# Shaping a nanobody against a PRC-barrel protein

The target was a PRC-barrel domain containing protein from Sphingomonadaceae.

Target sequence: MAEPSRPGERLIASDRVEDTAVHNRDGEKLGHVERLLIDRASGQVEYAVLAFGGILGIGHRHFPLPWQALHYDRAQGAYVVDLTREQIEGAPSYEDEEPRYDLPYAQQLHAYYGLAYM

Starting nanobody, numbered sequentially along the chain: QVQLQESGGGLVQAGGSLRLSCAASGSIFSIVLMGWYRQAPGKEREQVAGIFSDGSTNYADSVKGRFTISRDNDTVYLQMNSLKPEDTAVYYCAAFVRDRDRPYAVGAYWGQGTQVTVSS

Predicted complex (target, then binder):
Amino acid sequence: MAEPSRPGERLIASDRVEDTAVHNRDGEKLGHVERLLIDRASGQVEYAVLAFGGILGIGHRHFPLPWQALHYDRAQGAYVVDLTREQIEGAPSYEDEEPRYDLPYAQQLHAYYGLAYM
Amino acid sequence: QVQLQESGGGLVQAGGSLRLSCAASGSIFSIVLMGWYRQAPGKEREQVAGIFSDGSTNYADSVKGRFTISRDNDTVYLQMNSLKPEDTAVYYCAAFVRDRDRPYAVGAYWGQGTQVTVSS
């Protein structure tokens, strides 16, 4: 079903973002958005957690992506990240124990993705 | 631990060239990304160029076509051509290293920075 029209272009329900595929620049599916991490004070989405899965030996990994690293592509119906599969596999990730999202972690995570962090 | 030794900065006229080098040493962990970052006074640190372990590269739009990153083992180079006054900044080398003891953790290590000054 089509997404909500004009008010919905500025707004999207979090459960619509969750389950949305994440592709690389070449259209290869890397995984999907598992959940969003929202700053309590500002209400802004800070991270999307990518579930990178489906490949033998790689399943159940979670990749925090700065929200700025994702761009929605209407033609693909997916978020796009400007990295190859191997570049994502080398990114900071976790299996069971989620990291603290403190200032040092945020700074190095953003730097990995080539993004500024204040 | 990883230690990064930068070299090659300096003063150069606009239109000139510089080549930066960054040698990584120390760590038993695998490097998954090395890159160059810069920070001008009053501005945020930004990525200039990065090179991943598979050899693929990323560049800031402002330097595409002028700068080239390359890697020889644990040493990374940044060839900076057609320099502009806007390229004036402290340039930092960074290495992102996979922690073998904690699955999928990645640590970032930074050089002390080298000044590049482009005069008009």
């Amino acid at each position: 079903m089509a997404e909500p029209s004009r008010p919905g272009e500025r707004l999207i329900a979090s459960d619509r973002v969750e389950d949305t595929a994440v592709h690389n620049r070449d259209g290869e599916k890397l995984g999907h958005v598992e959940r969003l991490l929202i700053d309590r004070a500002s209400g802004q989405v800070e991270y999307a957690v990518l579930a990178f899965g489906g490949i033998l030996g790689i399943g159940h990994r979670h990749f925090p992506l700065p929200w700025q690293a994702l761009h929605y592509d209407r033609a693909q119906g997916a978020y796009v990240v400007d990295l190859t599969r191997e570049q994502i596999e080398g990114a900071p990730s976790y299996e069971d124990e989620e990291p603290r999202y403190d200032l040092p972690y945020a700074q190095q995570l953003h730097a990995y993705y080539g993004l500024a962090y204040m | 631990q990883v230690q990064l030794q930068e070299s090659g900065g300096g003063l150069v006229q606009a239109g000139g060239s510089l080549r930066l080098s960054c040698a990584a040493s120390g760590s038993i962990f695998s490097i998954v990304l090395m890159g160059w970052y810069r920070q001008a006074p009053g501005k945020e640190r930004e990525q200039v160029a990065g090179i991943f372990s598979d050899g693929s590269t990323n560049y800031a739009d402002s330097v595409k076509g002028r700068f080239t990153i390359s890697r020889d083992n644990d040493t990374v180079y940044l060839q900076m051509n057609s320099l502009k006054p806007e390229d004036t900044a402290v340039y930092y080398c960074a290495a992102f290293v996979r922690d073998r003891d904690r699955p999928y953790a990645v640590g970032a290590y930074w050089g002390q920075g080298t000044q590049v000054t482009v005069s008009s």

All structures and effects on binding described here were computed, reflecting how a model judged each predicted interface, and none was measured.

## The CDR2 and CDR3 loops

The first variant combined D54→E in CDR2 with D99→E in CDR3, and predicted binding was greatly improved. Binder D54 had sat close to the similarly negative target E86, whereas E54 packed against it. The extra methylene may have allowed contact while keeping the charges apart. Position 99 had no steady contact either way, though it cannot be ruled out. This variant became the reference, the design on which further changes were made and judged.

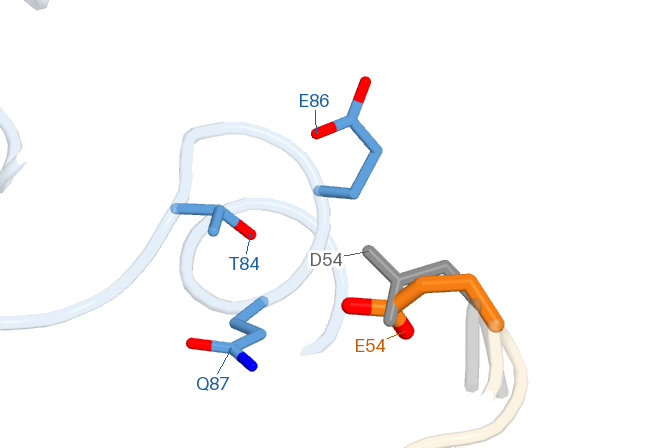
D54→E beside target E86 and Q87, with the old side chain gray, the new one orange and target residues blue. These views use one predicted model apiece and draw its polar contacts as dashes; the discussion ignores those that don't recur across predictions.

Pairing S56→A in CDR2 with V106→L in CDR3 gave a much poorer predicted binder, with no reliable placement on the target. Binder S56 had hydrogen-bonded to target Q87, while V106 had touched target P92 and bonded through its backbone to target Q108. Losing the serine hydroxyl or crowding in a longer leucine could each have been costly.

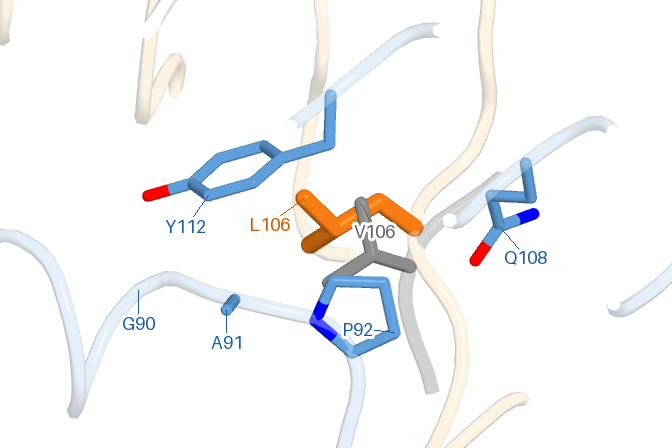
V106→L near target G90, P92 and Q108.

The CDR3 changes F96→Y, R98→I and Y104→R together ranked far lower, and their new contacts were uncertain. Binder F96 had rested on target A111 and Y112, and R98 had bonded to the backbone of target E89. Binder Y104 had lain along target R61, S93 and E95, hydrogen-bonding to S93 and E95. With so much altered, no single change could be blamed.

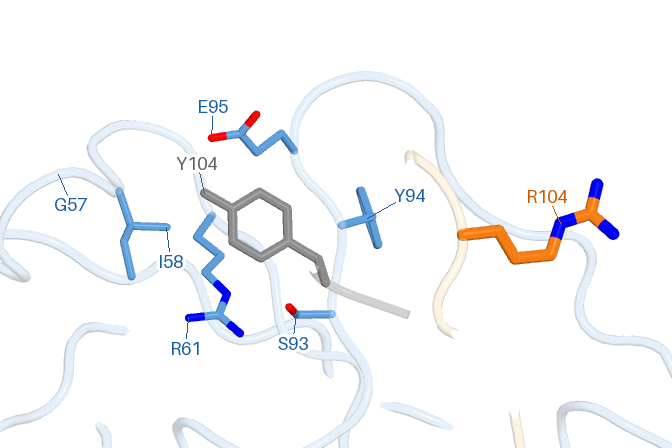
Y104→R, overlaid on the earlier pose, near target R61, S93 and E95.

With V32→I in CDR1 and G107→D in CDR3, predicted binding was sharply reduced. Position 32 still met target G90 and position 107 still grazed target Q108. Elsewhere, binder F52 lost target Y112 and binder E44 lost target M118, while other binder residues gained contacts with target L115 and M118. This mixed exchange did not clearly explain the drop.

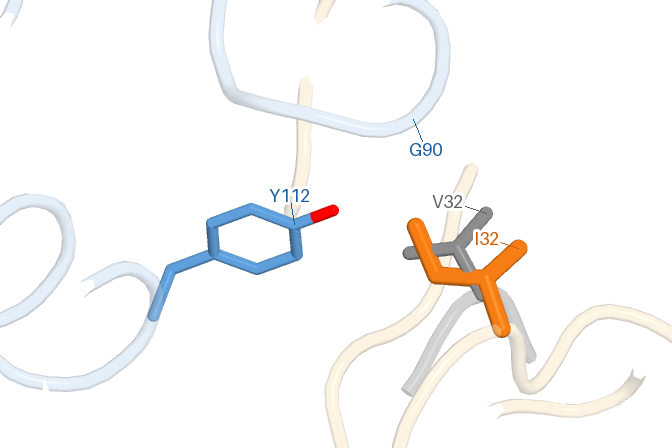
V32→I beside target G90 and Y112.

Next came S53→G in CDR2 with Y104→R and G107→T, which ranked higher and became the reference. Binder R104 traded the tyrosine's packing and hydrogen bonds for a salt bridge to target E95, despite lying near the positive target R61. Neither G53 nor T107 touched the target steadily, but binder E54 gained a hydrogen bond to target Q87, V32 reached target Y112 and E44 reached target Y117. Binder R98 was no longer close to target R61, and V106 left target P92. The benefit may have come from this broader resettling as much as from the salt bridge.

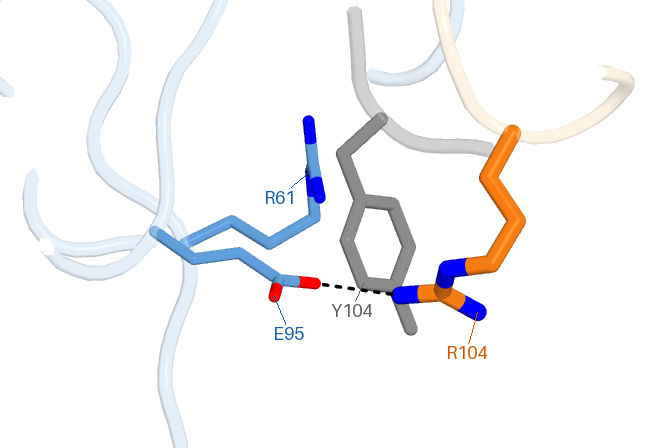
Y104→R near target R61 and E95, with the old binder overlaid on the new pose.

## The side chains around target Y112

A variant carrying L33→F in CDR1 and F96→Y ranked far lower. Binder F33 kept the leucine's contact with target Y112 and added target L115. Binder Y96 also kept target Y112, but exchanged target A111 for P92 and a hydrogen bond to the Q108 backbone. The pose shifted, separating binder V32 from target Y112 and binder E44 from target A116 and Y117. The larger side chains seem to have bought local contacts at the expense of the overall fit.

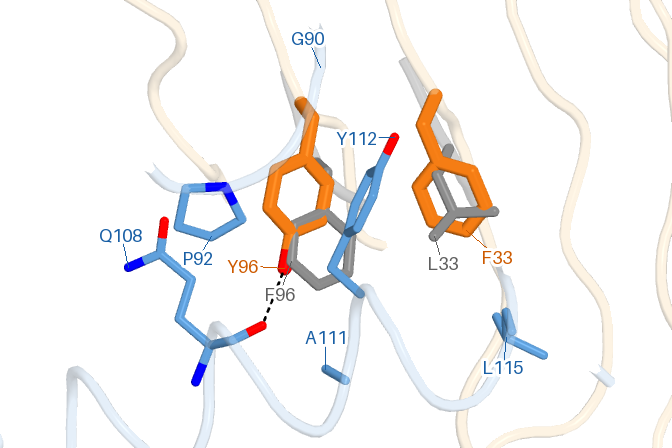
F96→Y and L33→F among target P92, Q108, A111, Y112 and L115.

Predicted binding was also much reduced by L33→I with R98→I, and the model could not settle on a complex. Binder L33 had leaned on target Y112, where isoleucine's earlier branching might fit less well. At position 98, isoleucine had no side-chain donor to replace the arginine's hydrogen bond to the target E89 backbone.

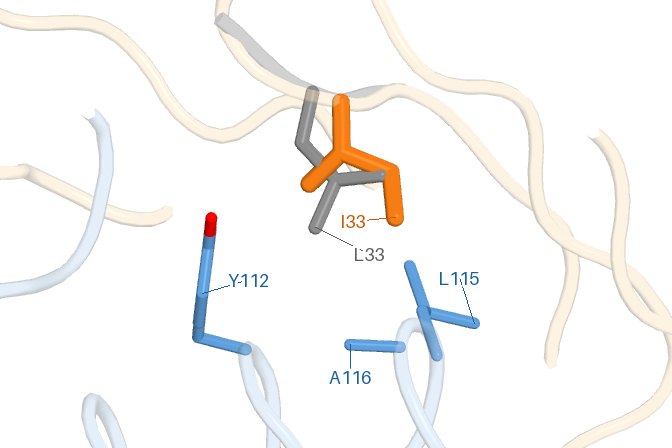
L33→I near target Y112, L115 and A116.

Combining F52→K in CDR2 with F96→L produced a far poorer predicted binder whose position was uncertain. Binder F52 had packed against target Q87 and Y112, and F96 against target A111 and Y112. A charged lysine and a smaller leucine were probably inadequate substitutes for those broad aromatic faces.

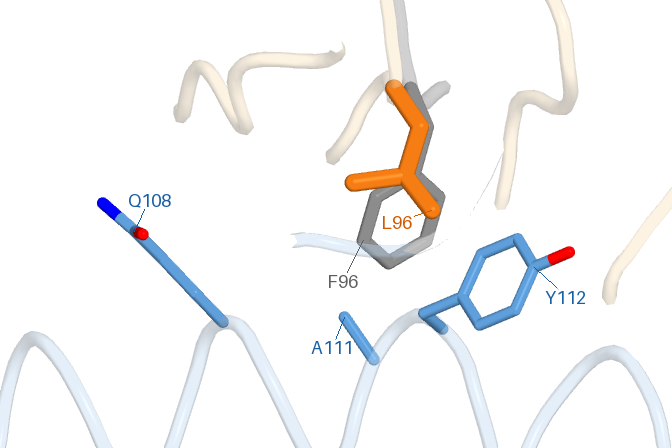
F96→L beside target Q108, A111 and Y112.

The variant with F52→R, S56→E and R104→F ranked far below the reference and gave no dependable structure. It put charges where binder F52 and S56 had met target Q87, and removed the charge that had paired with target E95. Any of these could have contributed.

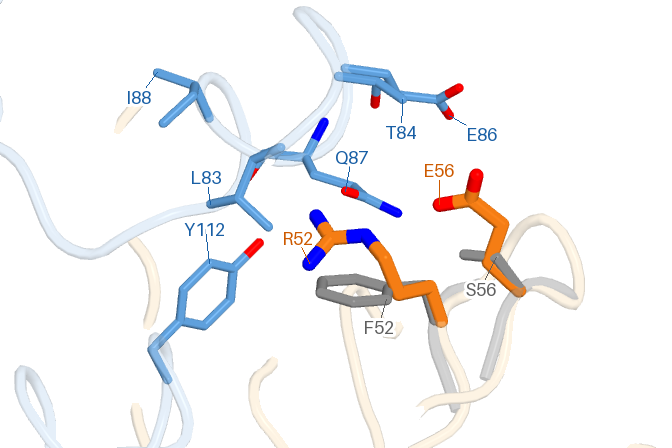
F52→R and S56→E, overlaid on the earlier pose, near target E86, Q87 and Y112.

When F52→I was joined by R104→Q, predicted binding was again strongly reduced, leaving the new contacts unresolved. Isoleucine kept position 52 hydrophobic but lacked the ring that had met target Q87 and Y112. Neutral glutamine could not form a salt bridge to target E95, so the ring's importance was suggested but not isolated.

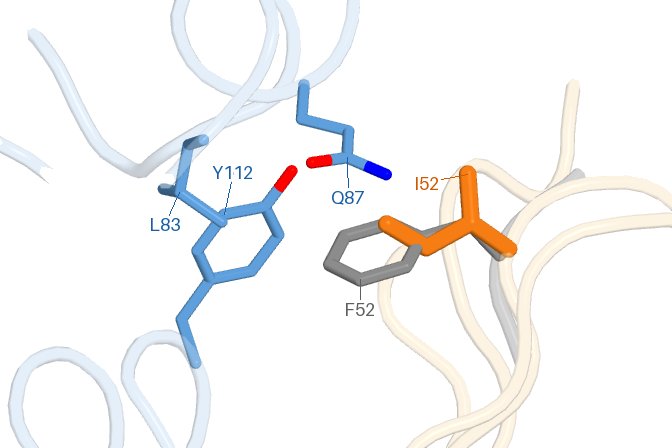
F52→I, overlaid on the earlier pose, near target L83, Q87 and Y112.

L33→V with F96→V made a much poorer predicted binder, which could not be placed with confidence. Both original side chains had touched target Y112, and binder F96 had also touched target A111. Valines may simply have been too short to reach this helix.

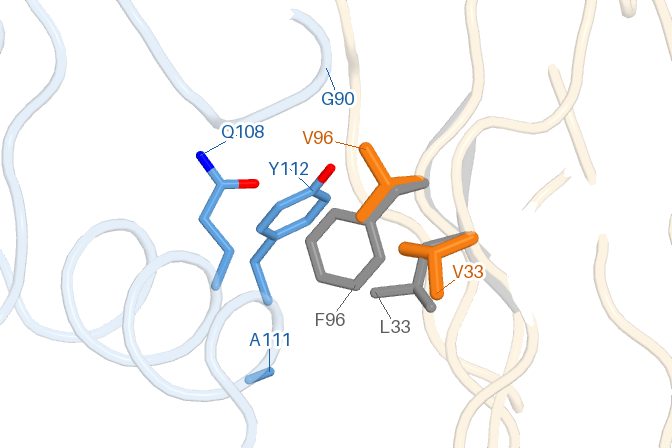
F96→V and L33→V, overlaid on the earlier pose, near target A111 and Y112.

## Binder positions 54, 99 and 104

Restoring the aspartates through E54→D and E99→D greatly reduced predicted binding and left the complex poorly defined. Binder E54 had been hydrogen-bonding to target Q87, while E99 had no steady partner. This mirrored the first variant. Reach at position 54 was the likelier explanation, although neither aspartate was tested separately.

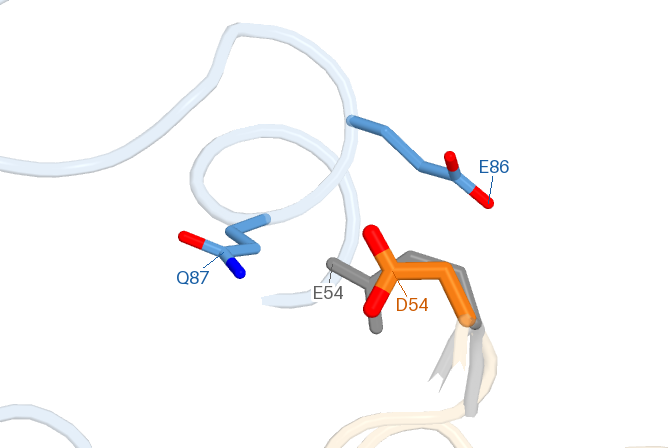
E54→D, overlaid on the earlier pose, beside target E86 and Q87.

Making E54→D and E99→D together with R104→Y also ranked far lower, with no trustworthy arrangement. Besides shortening the side chain that had reached target Q87, it removed the salt-bridge partner of target E95. The original tyrosine did not rescue the aspartates.

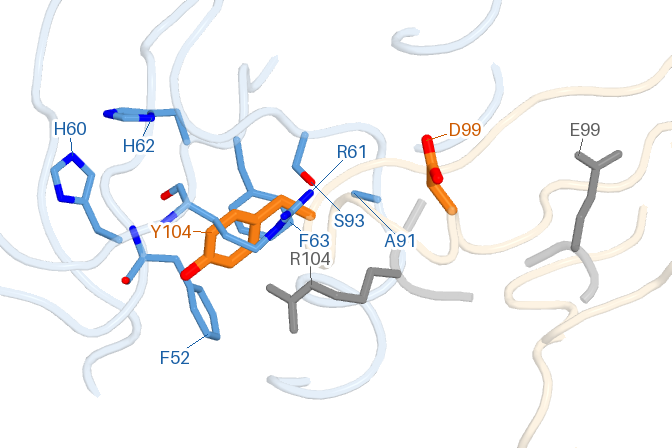
R104→Y and E99→D, overlaid on the earlier pose, with target H60, R61, H62 and S93.

## CDR1 and the end of CDR3

A variant with L33→F and V106→I was a far poorer predicted binder. Binder L33 had contacted target Y112, and V106 had contacted target G90. Added bulk at either spot may have held the surfaces apart, but the modelled complex was too uncertain to show it.

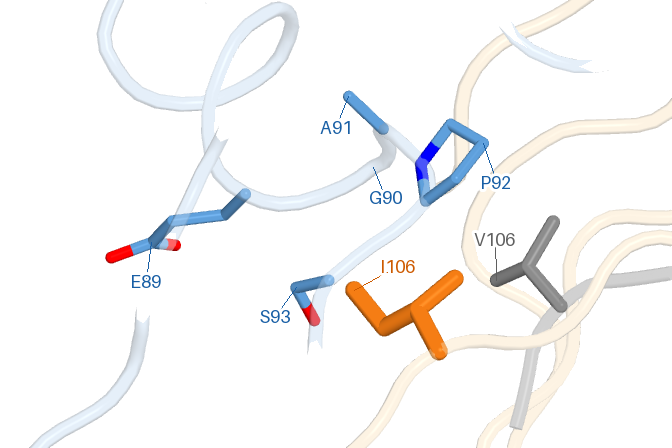
V106→I beside the target stretch from E89 to S93.

With V106→T and A108→G, both in CDR3, predicted binding was improved, and this variant became the reference. Threonine, shaped like valine but bearing a hydroxyl, kept the packing on target G90 and added a hydrogen bond to its backbone. Binder A108 had packed against target Q108, whereas G108 bonded to it through the binder's backbone, perhaps helped by losing the methyl group. Either change, or both, could account for the gain.

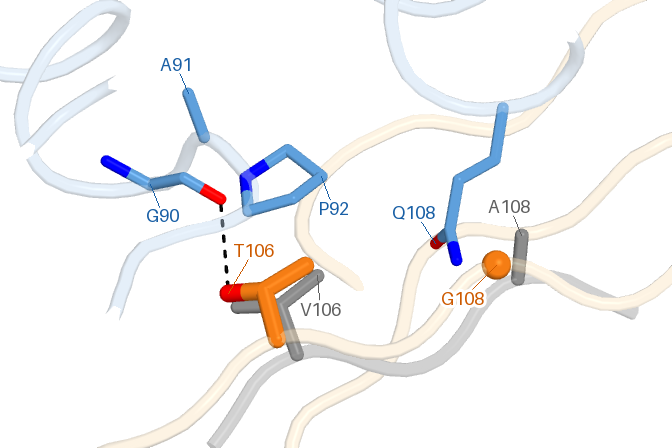
V106→T and A108→G near target G90, P92 and Q108.

Against this reference, L33→Q with G108→S ranked far lower and yielded no clear binding pose. Glutamine put a polar amide where leucine had met target Y112. Serine added a side chain where glycine's backbone had bonded to target Q108, possibly obstructing that approach.

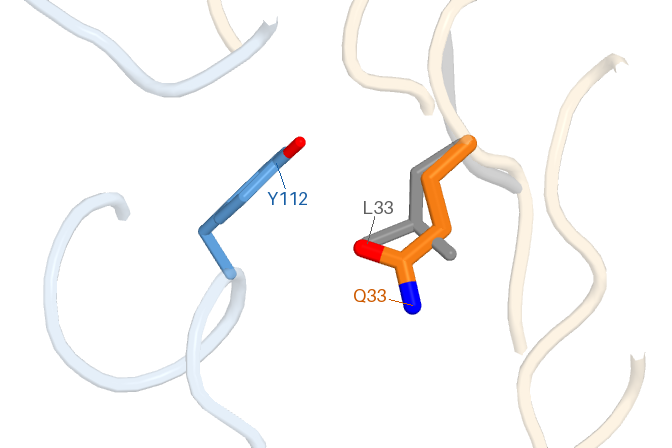
L33→Q, overlaid on the earlier pose, beside target Y112.

T106→V with T107→P reduced predicted binding steeply, and the resulting structure was unreliable. Valine lacked the hydroxyl that had probably supplied the hydrogen bond to target G90. Binder T107 had only brushed target Q108, but proline's constrained backbone could have distorted the loop and displaced its neighbors.

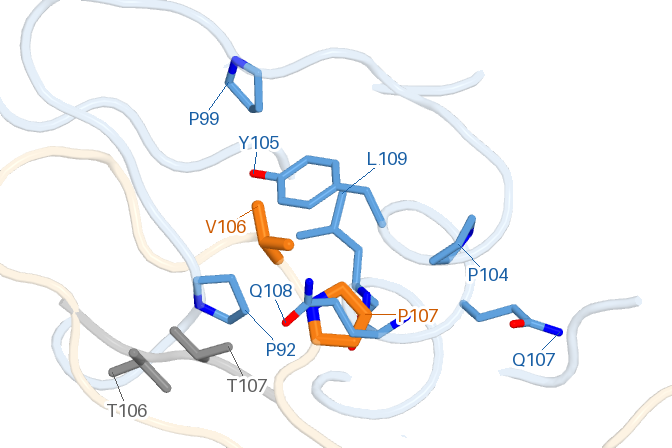
T106→V and T107→P, overlaid on the earlier pose, near target P92, Y105 and Q108.

The combination of L33→Q, E54→F and G108→L gave a much poorer predicted binder with no convincing placement. The replaced residues had met target Y112, Q87 and Q108, respectively. Added polarity at position 33, a lost hydrogen-bonding group at 54 and bulk at 108 were all plausible causes.

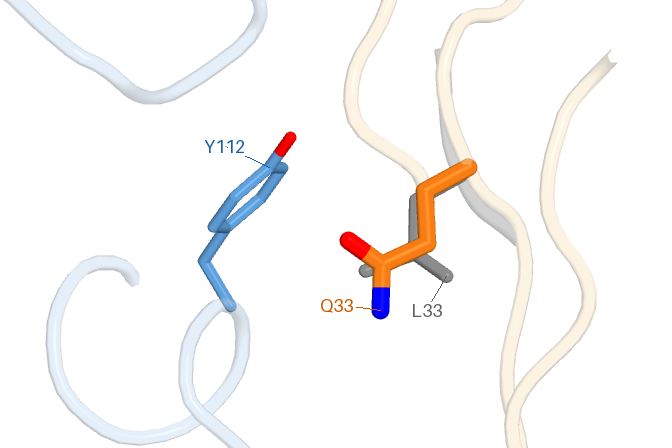
L33→Q from this variant, overlaid on the earlier pose, next to target Y112.

## The interface as a whole

The best design was the reference established by V106→T and A108→G, which also carried S53→G, D54→E, D99→E, Y104→R and G107→T. It ranked far higher than the starting nanobody, and its interface was confidently predicted.

Final sequence: QVQLQESGGGLVQAGGSLRLSCAASGSIFSIVLMGWYRQAPGKEREQVAGIFGEGSTNYADSVKGRFTISRDNDTVYLQMNSLKPEDTAVYYCAAFVRERDRPRATTGYWGQGTQVTVSS

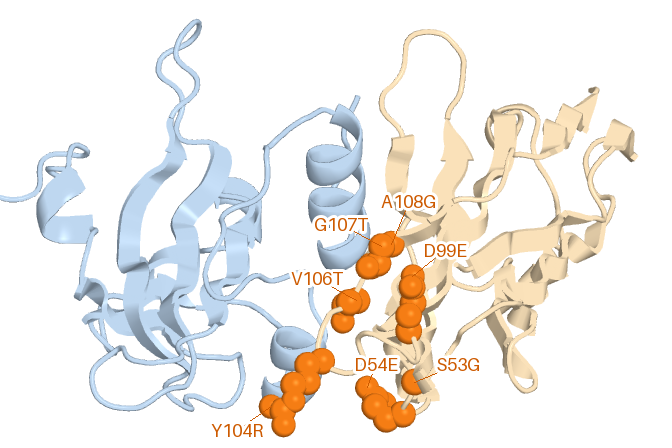
The final complex, with the target pale blue, the binder pale orange and side chains that differ from the start as orange spheres.

The predictions favored a closely fitted hydrophobic center around target A111 and Y112, supplied by binder V32, L33 and F96 and framework residues Y37 and W110. Binder E44, R45 and Q47 extended the interface along the target's tail, from G114 to M118, although no framework position was varied.

Around that center, they favored well-placed hydrogen bonds. Binder E54 and S56 bonded to target Q87, which also lay against binder F52. Binder R98 and T106 bonded to the target backbone at E89 and G90, and the backbone of binder G108 bonded to target Q108. Binder R104 was retained, but its salt bridge was not among the final contacts, so its role was less certain.

The predictions argued against resizing binder L33 or F96, replacing the F52 ring, shortening E54, adding bulk at 106 or 108, and placing aspartate or proline at 107. Because changes always came in groups, each of these cautions remains an inference. Overall, predicted binding was best when the hydrophobic center was left intact and the surrounding loops were adjusted to add polar contacts.